Side-chain edits in an antibody Fv modelled against CopZ

The target is the copper chaperone CopZ from Alkalibaculum, or possibly one domain of it. The site considered here comprises one face of a helix, the loop that follows it and the adjoining strand. All structures and binding effects described are computational predictions, not measurements.

Target sequence: MKKTRLCIDGIVDKETQDRVIHQLYNMNGIREAQLSSDKQAIEVIYDEKTSSEEINNHLQNNGYKIFK

Starting Fv: VH: EVQLVESGGGLVQPGGSLRLSCAASGFDIEQFPMHWVRQAPGKGLEWVASIDPDEGDTYYADSVKGRFTISADTSKNTAYLQMNSLRAEDTAVYYCARLVNGVTSYYGFYYWGQGTLVTVSS VL: DIQMTQSPSSLSASVGDRVTITCRASQSIDDDLAWYQQKPGKAPKLLIYSASYLFSGVPSRFSGSRSGTDFTLTISSLQPEDFATYYCQQLYTSPFTFGQGTKVEIK

The two are predicted to dock like this:
């Protein structure tokens, strides 16, 4: 059980934040995705079926820019 | 890892009382609404009650209003369902559950306990 | 309170069949509907959320759709492991009511 924090460029409105969460749930291995309490990032809990690299690639392939 | 573990089920006579516990781990219950969902033997799912983390607002299904009280003890990371004036129709497996949600809406119950059986019988 | 009317109550189908289950809300609930699969002795498993989004790890043969207050769960090619009871639930406003369930039996 692993966690990652995704800082996504341009993710300030609620509709865009919801779309990112939907996109994450389209992957296998995602346990939970939610907006962080400070509203700066999406926090993702995932299992061995995926990785932080695969999560980043999935979002980037779908048009999201991720910062570290 | 998120886990929910119910306890406190058992056999009770009509008109009796019982308190269920839902011990949560892997998250703080002061940050998430806690819910109870029940299922009578051979029947469907029925949402029962919830407690919000902020002001502690509580919500109940009409079938249990005035008889059941949901509460939380954040120091023990545990939610409770106090069931009073129990009736035969309250016989069910009681699940503790937590939502996964989006920013503006609730998505659904992904986290469930194993359930605890309450039997109300003479 | 919002009532969720689910149909059929039960159905029998063969492996490979397309199965459709419907759920109607008594009033508008936007897309705030979830679908669950439940097998005997187990807690429900979340399949579809927000009417049409597949939850992580759920096979792509499952899909959901909405037309007004009518919601549909479709299994495009029924598999032996899909033998279960399916529930819809509205998550628009409390009480968060469930449909009465649909039992899917494989011949």
């Amino acid at each position: 059980m692993k966690k990652t924090r995704l800082c996504i460029d341009g993710i300030v409105d609620k509709e865009t934040q919801d779309r990112v969460i939907h996109q994450l749930y389209n992957m296998n291995g995602i346990r939970e995705a939610q907006l962080s309490s400070d509203k700066q990032a999406i926090e993702v809990i995932y299992d061995e079926k995926t990785s932080s690299e695969e999560i980043n690639n999935h979002l980037q392939n779908n048009g999201y820019k991720i910062f570290k | 890892e998120v886990q929910l573990v119910e306890s406190g089920g058992g056999l009770v006579q009509p008109g009796g009382s019982l308190r269920l516990s839902c011990a949560a781990s892997g998250f703080d219950i002061e940050q998430f609404p806690m819910h109870w969902v029940r299922q009578a033997p051979g029947k469907g799912l029925e949402w029962v009650a919830s407690i919000d983390p902020d002001e502690g607002d509580t919500y109940y299904a009409d079938s249990v209003k005035g008889r059941f009280t949901i509460s939380a003890d954040t120091s023990k990371n545990t939610a409770y369902l106090q069931m009073n004036s129990l009736r035969a129709e309250d016989t069910a497996v009681y699940y503790c559950a937590r939502l996964v949600n989006g920013v503006t809406s609730y998505y659904g119950f992904y986290y469930w306990g194993q359930g605890t059986l309450v039997t109300v019988s003479s | 309170d919002i009532q969720m009317t689910q149909s059929p109550s039960s159905l029998s189908a063969s492996v490979g069949d397309r199965v459709t289950i419907t759920c109607r809300a008594s009033q508008s609930i936007d897309d705030d509907l979830a679908w669950y699969q439940q097998k005997p002795g187990k807690a429900p498993k979340l399949l579809i959320y927000s009417a049409s989004y597949l939850f992580s790890g759920v096979p792509s043969r499952f899909s959901g759709s909405r037309s007004g207050t009518d919601f549909t769960l479709t299994i495009s090619s029924l598999q032996p492991e899909d033998f279960a009871t399916y529930y819809c639930q509205q998550l628009y406003t409390s009480p968060f009511t469930f449909g009465q369930g649909t039992k899917v039996e494989i011949k």

Residues are numbered sequentially along each chain, not by an antibody scheme, and those without a VH or VL label belong to the target. In the starting model, VH Val103, Thr104 and Tyr107 lie along the helix between Lys14 and Tyr25, while VH Arg98 forms a salt bridge with Glu32 on the strand. VL Tyr49, Tyr53, Phe55 and Ser56 cover His22, Tyr25 and the loop. Each variant is made from, and compared with, the best design so far, called the incumbent.

The first variant combines VH Y110A in CDR-H3 with VL L54P in CDR-L2, and the predicted effect is positive. VH Tyr110 rested against Arg31, whereas alanine makes no lasting contact, and VL position 54 only grazes Tyr25 with either side chain. VH Tyr111 gains a hydrogen bond to the Arg31 backbone as VH Thr104 loses one to Asp18. Removing the ring may let its neighbour settle, or proline may stiffen CDR-L2. Both edits are kept.

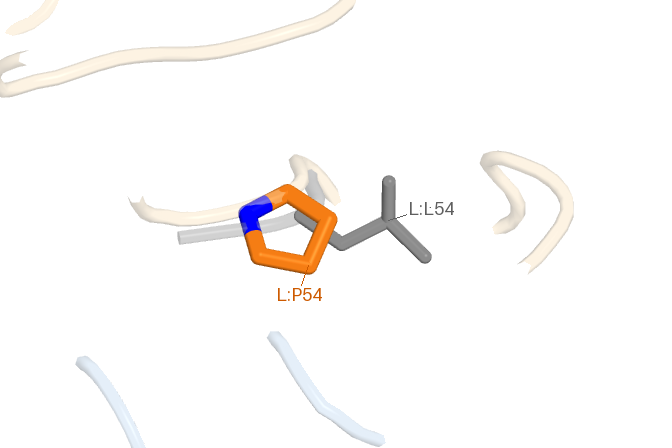
VL L54P, with no target residue near enough to draw; close-ups show old side chains in gray, new ones in orange and target residues in blue. Throughout, dashed lines are the polar contacts of just the one model drawn; the text goes by what most predictions agree on, which may be fewer bonds.

With VH T104V and VL Y53R, the variant comes out far behind in the prediction. No reliable binding arrangement emerges, so only the old contacts offer clues. Valine removes a hydroxyl from the CDR-H3 residue touching Lys14, and arginine replaces a ring lying against His22 with a flexible, charged chain. Either could be responsible.

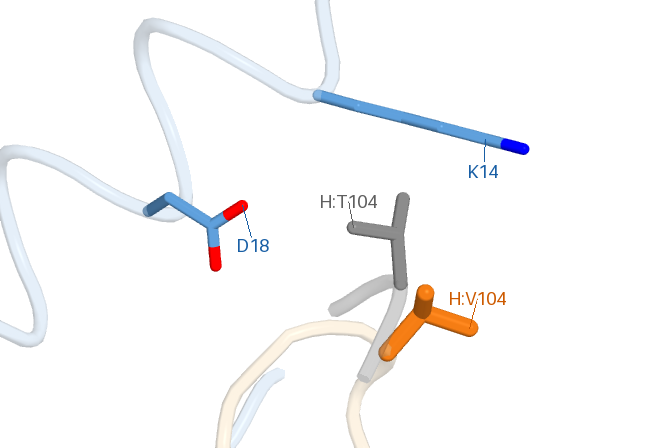
VH T104V, overlaid on the incumbent's pose, with Lys14 and Asp18.

VL Y49K with VL Y53H has a strongly negative predicted effect, and the Fv cannot be placed with confidence. Both tyrosines touched His22, and the framework residue VL Tyr49 also hydrogen-bonded to it and met Tyr25. A lysine and a smaller, more polar ring probably cover this aromatic patch poorly.

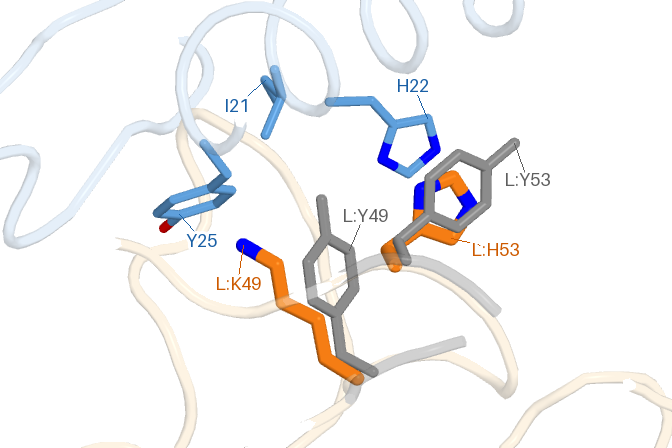
VL Y49K and Y53H, overlaid on the incumbent's pose, with Ile21, His22 and Tyr25.

Pairing VH V100I with VL F55Y puts the variant ahead in the prediction. In CDR-H3, the longer isoleucine retains valine's contact with Glu32 and also reaches Tyr25. In CDR-L2, the ring stays against Tyr25 while its new hydroxyl allows hydrogen bonds to Arg31, including its backbone. The VH Ala110 backbone also bonds to Arg31, and VH Tyr111 trades its bond there for packing. Both edits extend a side chain while preserving its contact, a plausible source of the gain, and both join the incumbent.

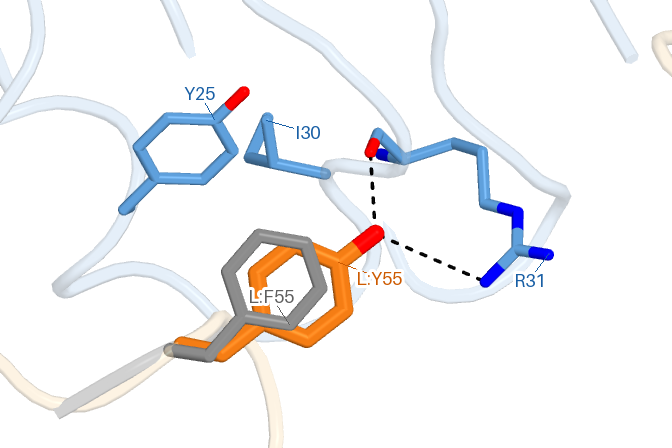
VL F55Y with Tyr25, Ile30 and Arg31.

For VL Y49W and VL S56T, the predicted effect is strongly negative, and the model finds no dependable pose. VL Ser56 sat against Tyr25 and Ile30, hydrogen-bonding to the backbone of Met27, Gly29 and Ile30. Threonine keeps the hydroxyl, but its methyl may crowd this close fit. Equally, tryptophan may be too bulky beside His22.

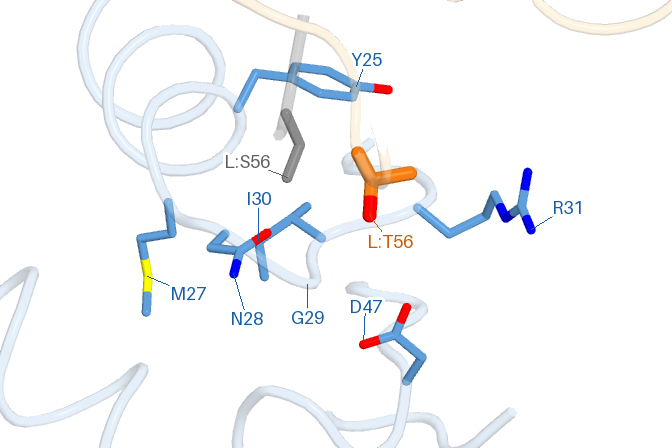
VL S56T with Tyr25, the Met27 to Ile30 loop and Arg31.

VH I100L together with VH Y111G falls far behind in the prediction, leaving the docking uncertain. Leucine shifts the branch of a side chain that bridged Tyr25 and Glu32. Glycine, the more drastic change, deletes a ring that covered Arg31 and Glu32 and hydrogen-bonded to the latter, and may also loosen the base of CDR-H3.

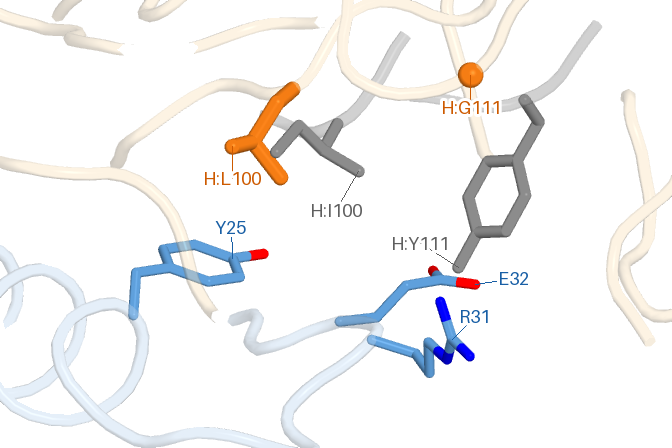
VH I100L and Y111G with Tyr25, Arg31 and Glu32.

The combination of VL Y49F and VL P54Y also comes out far behind in the prediction. Phenylalanine still lies against His22 and Tyr25 but cannot hydrogen-bond to His22, which now bonds to VH Tyr107. The tyrosine at VL position 54, like the proline, merely brushes Tyr25 and Asn26. The missing hydroxyl or a less constrained CDR-L2 could matter, though such modest contact changes hardly explain so large a drop.

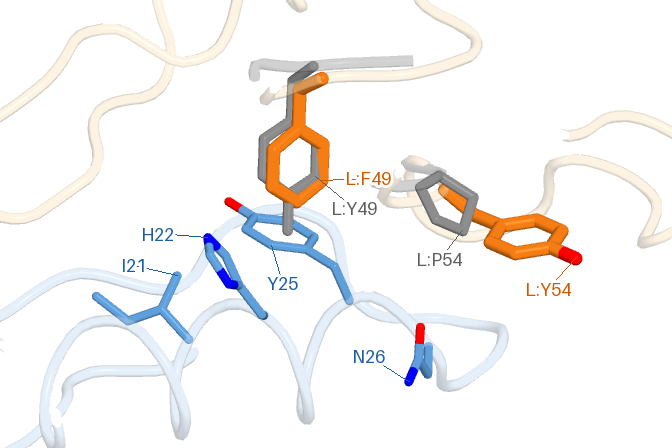
VL Y49F and P54Y with Ile21, His22, Tyr25 and Asn26.

VH F32Y and VH Y111F together have a positive predicted effect. In CDR-H1, the added hydroxyl turns a packing contact with Gln34 into a hydrogen bond. VH Phe111 keeps its ring on Arg31 and Glu32 but gives up the bond to Glu32, and the VH Ala110 bond to Arg31 also disappears. That hydroxyl thus seems dispensable, perhaps because VH Arg98 already pairs with Glu32. The variant becomes the incumbent.

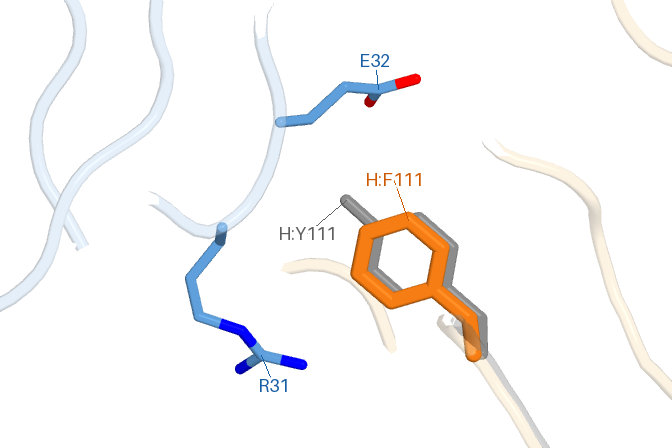
VH Y111F with Arg31 and Glu32.

Introducing VH T104E and VH F111W leaves the variant behind in the prediction. Glutamate forms a salt bridge with Lys14, which threonine only touched, and tryptophan retains Arg31, reaches Met1 and Ile45, and hydrogen-bonds to Glu32. However, VH Tyr107 loses a hydrogen bond it makes to Asp18 in the incumbent. An exposed salt bridge often yields little, and the acid near Asp18 or the larger ring may disturb CDR-H3.

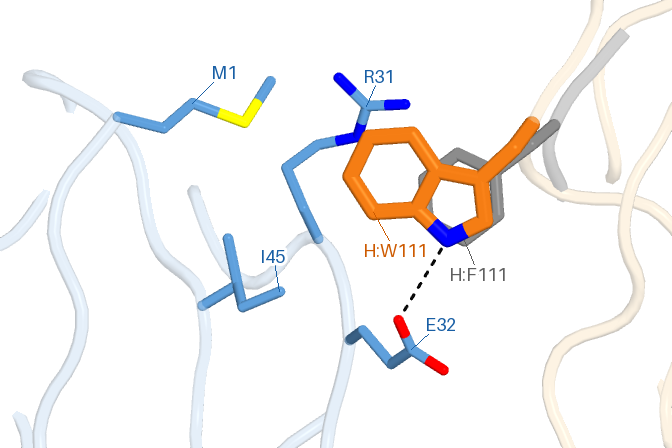
VH F111W with Met1, Arg31, Glu32 and Ile45.

The predicted effect of VL Y53L with VL S56I is strongly negative, with no credible complex obtained. Leucine takes away a ring from His22. Isoleucine has no hydroxyl to offer the loop backbone and, like threonine earlier, adds a branch where there may be room only for serine.

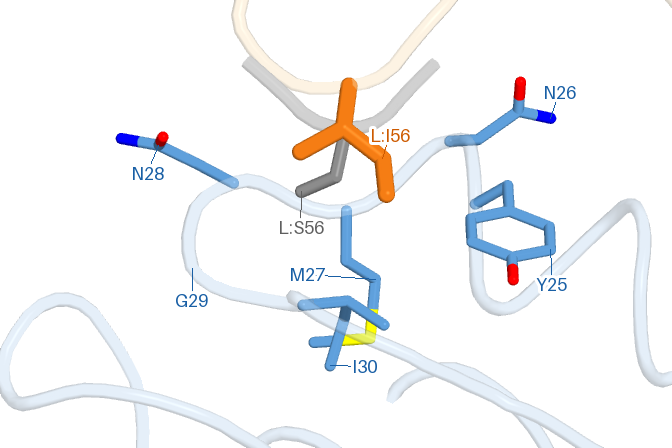
VL S56I with Tyr25 and the loop from Asn26 to Ile30.

VL P54L, which restores the starting leucine, and VL Y55K together come out far behind in the prediction. The pose is unresolved. Since the starting design accommodated that leucine, suspicion falls more on lysine, which removes the ring from Tyr25 and brings a positive charge near Arg31.

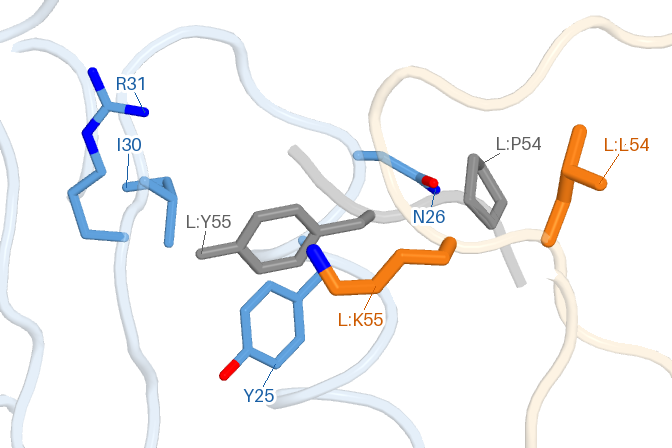
VL Y55K and P54L with Tyr25, Asn26, Ile30 and Arg31.

When VH L99D accompanies VL Y55L, the predicted effect is again strongly negative and no convincing pose results. VH Leu99 scarcely reached Glu32, but aspartate could repel that acid or unsettle CDR-H3. Leucine at VL position 55 remains hydrophobic, yet offers neither a flat face to Tyr25 nor a hydroxyl to the Arg31 backbone.

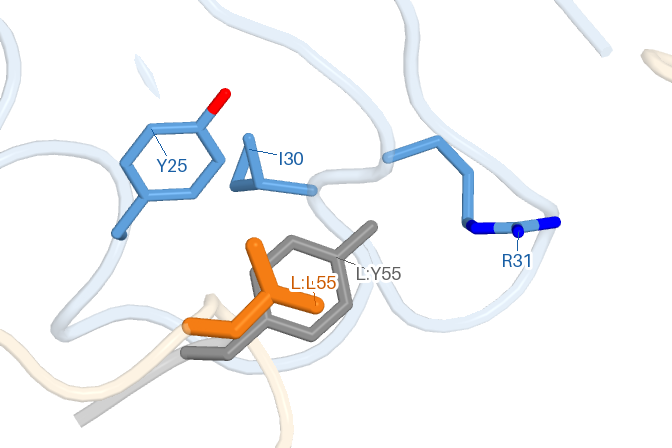
VL Y55L, overlaid on the incumbent's pose, with Tyr25, Ile30 and Arg31.

A variant carrying VH Y32T and VH V103Q ends up far behind in the prediction. Glutamine preserves valine's contacts with Lys14, Gln17 and Asp18, including its backbone hydrogen bond to Asp18, and adds contact with Leu35 and a bond to Gln17. Threonine, apparently too short, loses Gln34. That loss, or the cost of confining a flexible polar side chain against the helix, may outweigh the additions.

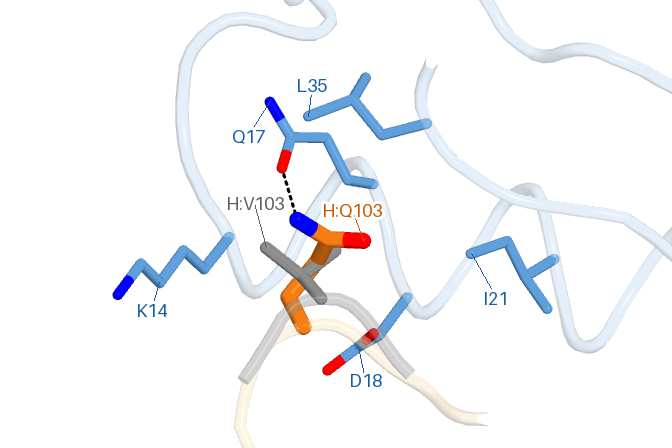
VH V103Q with Lys14, Gln17, Asp18, Ile21 and Leu35.

Combining VH Y32T with VL Y55I gives a strongly negative predicted effect, this time without a trustworthy pose. The edits remove two tyrosines, one bonded to Gln34 and the other linking Tyr25 to the Arg31 backbone. Neither short, branched replacement is likely to span the same distance.

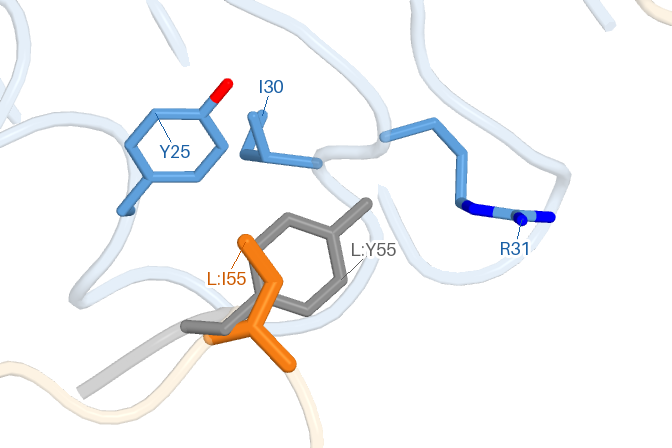
VL Y55I with Tyr25, Ile30 and Arg31.

VH Y107H plus VL Y55K trails far behind in the prediction, and its placement is uncertain. VH Tyr107 lay across Ile21, His22 and Tyr25 while bonding to Asp18, a reach histidine probably lacks. Lysine also featured in an earlier heavy loss, however, so the cost of histidine itself is unknown.

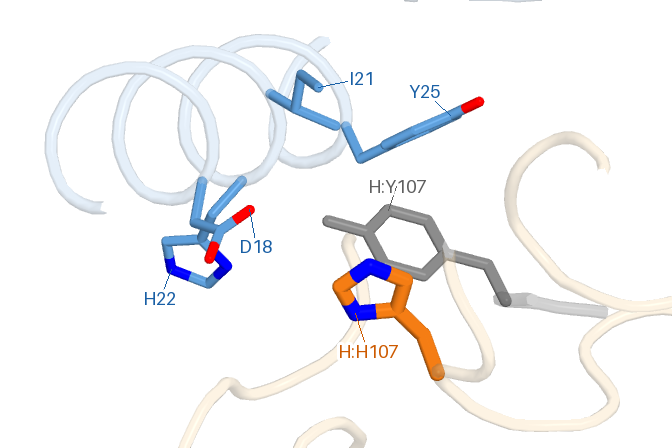
VH Y107H with Asp18, Ile21, His22 and Tyr25.

With VH N101R and VL Y49M, the predicted effect is negative. Arginine hydrogen-bonds to Gln34, whereas asparagine only skimmed Ala33. Methionine keeps contact with Tyr25 but loses both the packing and the bond to His22, which bonds to VH Tyr107 instead. VL Ser56 also loses a backbone-to-backbone bond with Tyr25. The new contact seemingly fails to offset a looser VL fit.

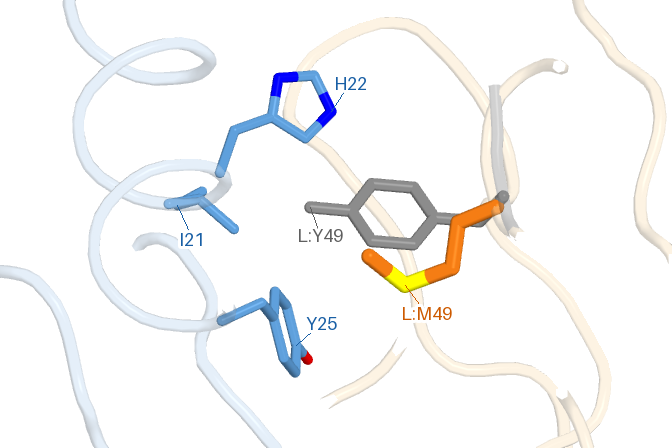
VL Y49M with Ile21, His22 and Tyr25.

The best design overall carries VH F32Y, V100I, Y110A and Y111F with VL L54P and F55Y. It comes out far ahead of the start in the prediction, and its interface is modelled with confidence.

Final Fv: VH: EVQLVESGGGLVQPGGSLRLSCAASGFDIEQYPMHWVRQAPGKGLEWVASIDPDEGDTYYADSVKGRFTISADTSKNTAYLQMNSLRAEDTAVYYCARLINGVTSYYGFAFWGQGTLVTVSS VL: DIQMTQSPSSLSASVGDRVTITCRASQSIDDDLAWYQQKPGKAPKLLIYSASYPYSGVPSRFSGSRSGTDFTLTISSLQPEDFATYYCQQLYTSPFTFGQGTKVEIK

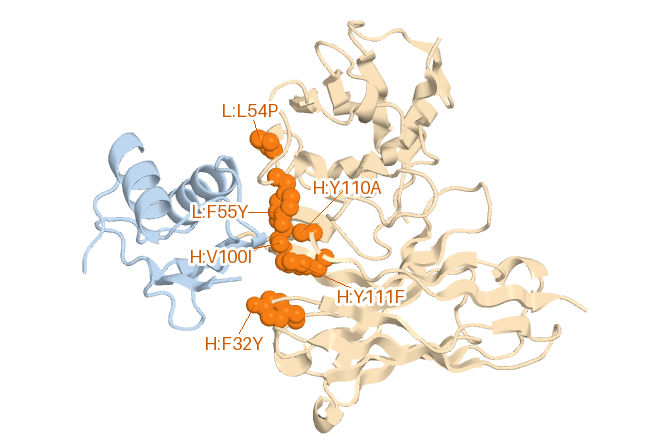
The final complex, with the target in pale blue, the Fv in pale orange and side chains that differ from the start as orange spheres.

Because the edits came in pairs, preferences at single positions remain inferences. On the helix, the predictions favor tyrosines around His22 and Tyr25, at VH 107 and VL 49, 53 and 55, with compact VH Val103 and Thr104 near Lys14 and isoleucine at VH 100 bridging Tyr25 and Glu32. The target's loop appears to suit the small hydroxyl-bearing VL Ser56. Along the strand, they favor VH Arg98 opposite Glu32, a phenyl ring at VH 111 over Arg31 and Glu32, and a tyrosine at VH 32 reaching Gln34, while VH 110 needs no ring.

The changes to avoid, on these predictions, are replacing the VL tyrosines with charged or aliphatic residues, enlarging VL Ser56, shortening VH Tyr32, and accepting new polar contacts at the expense of established ones. What they favor is a small extension that preserves existing packing and adds a nearby contact.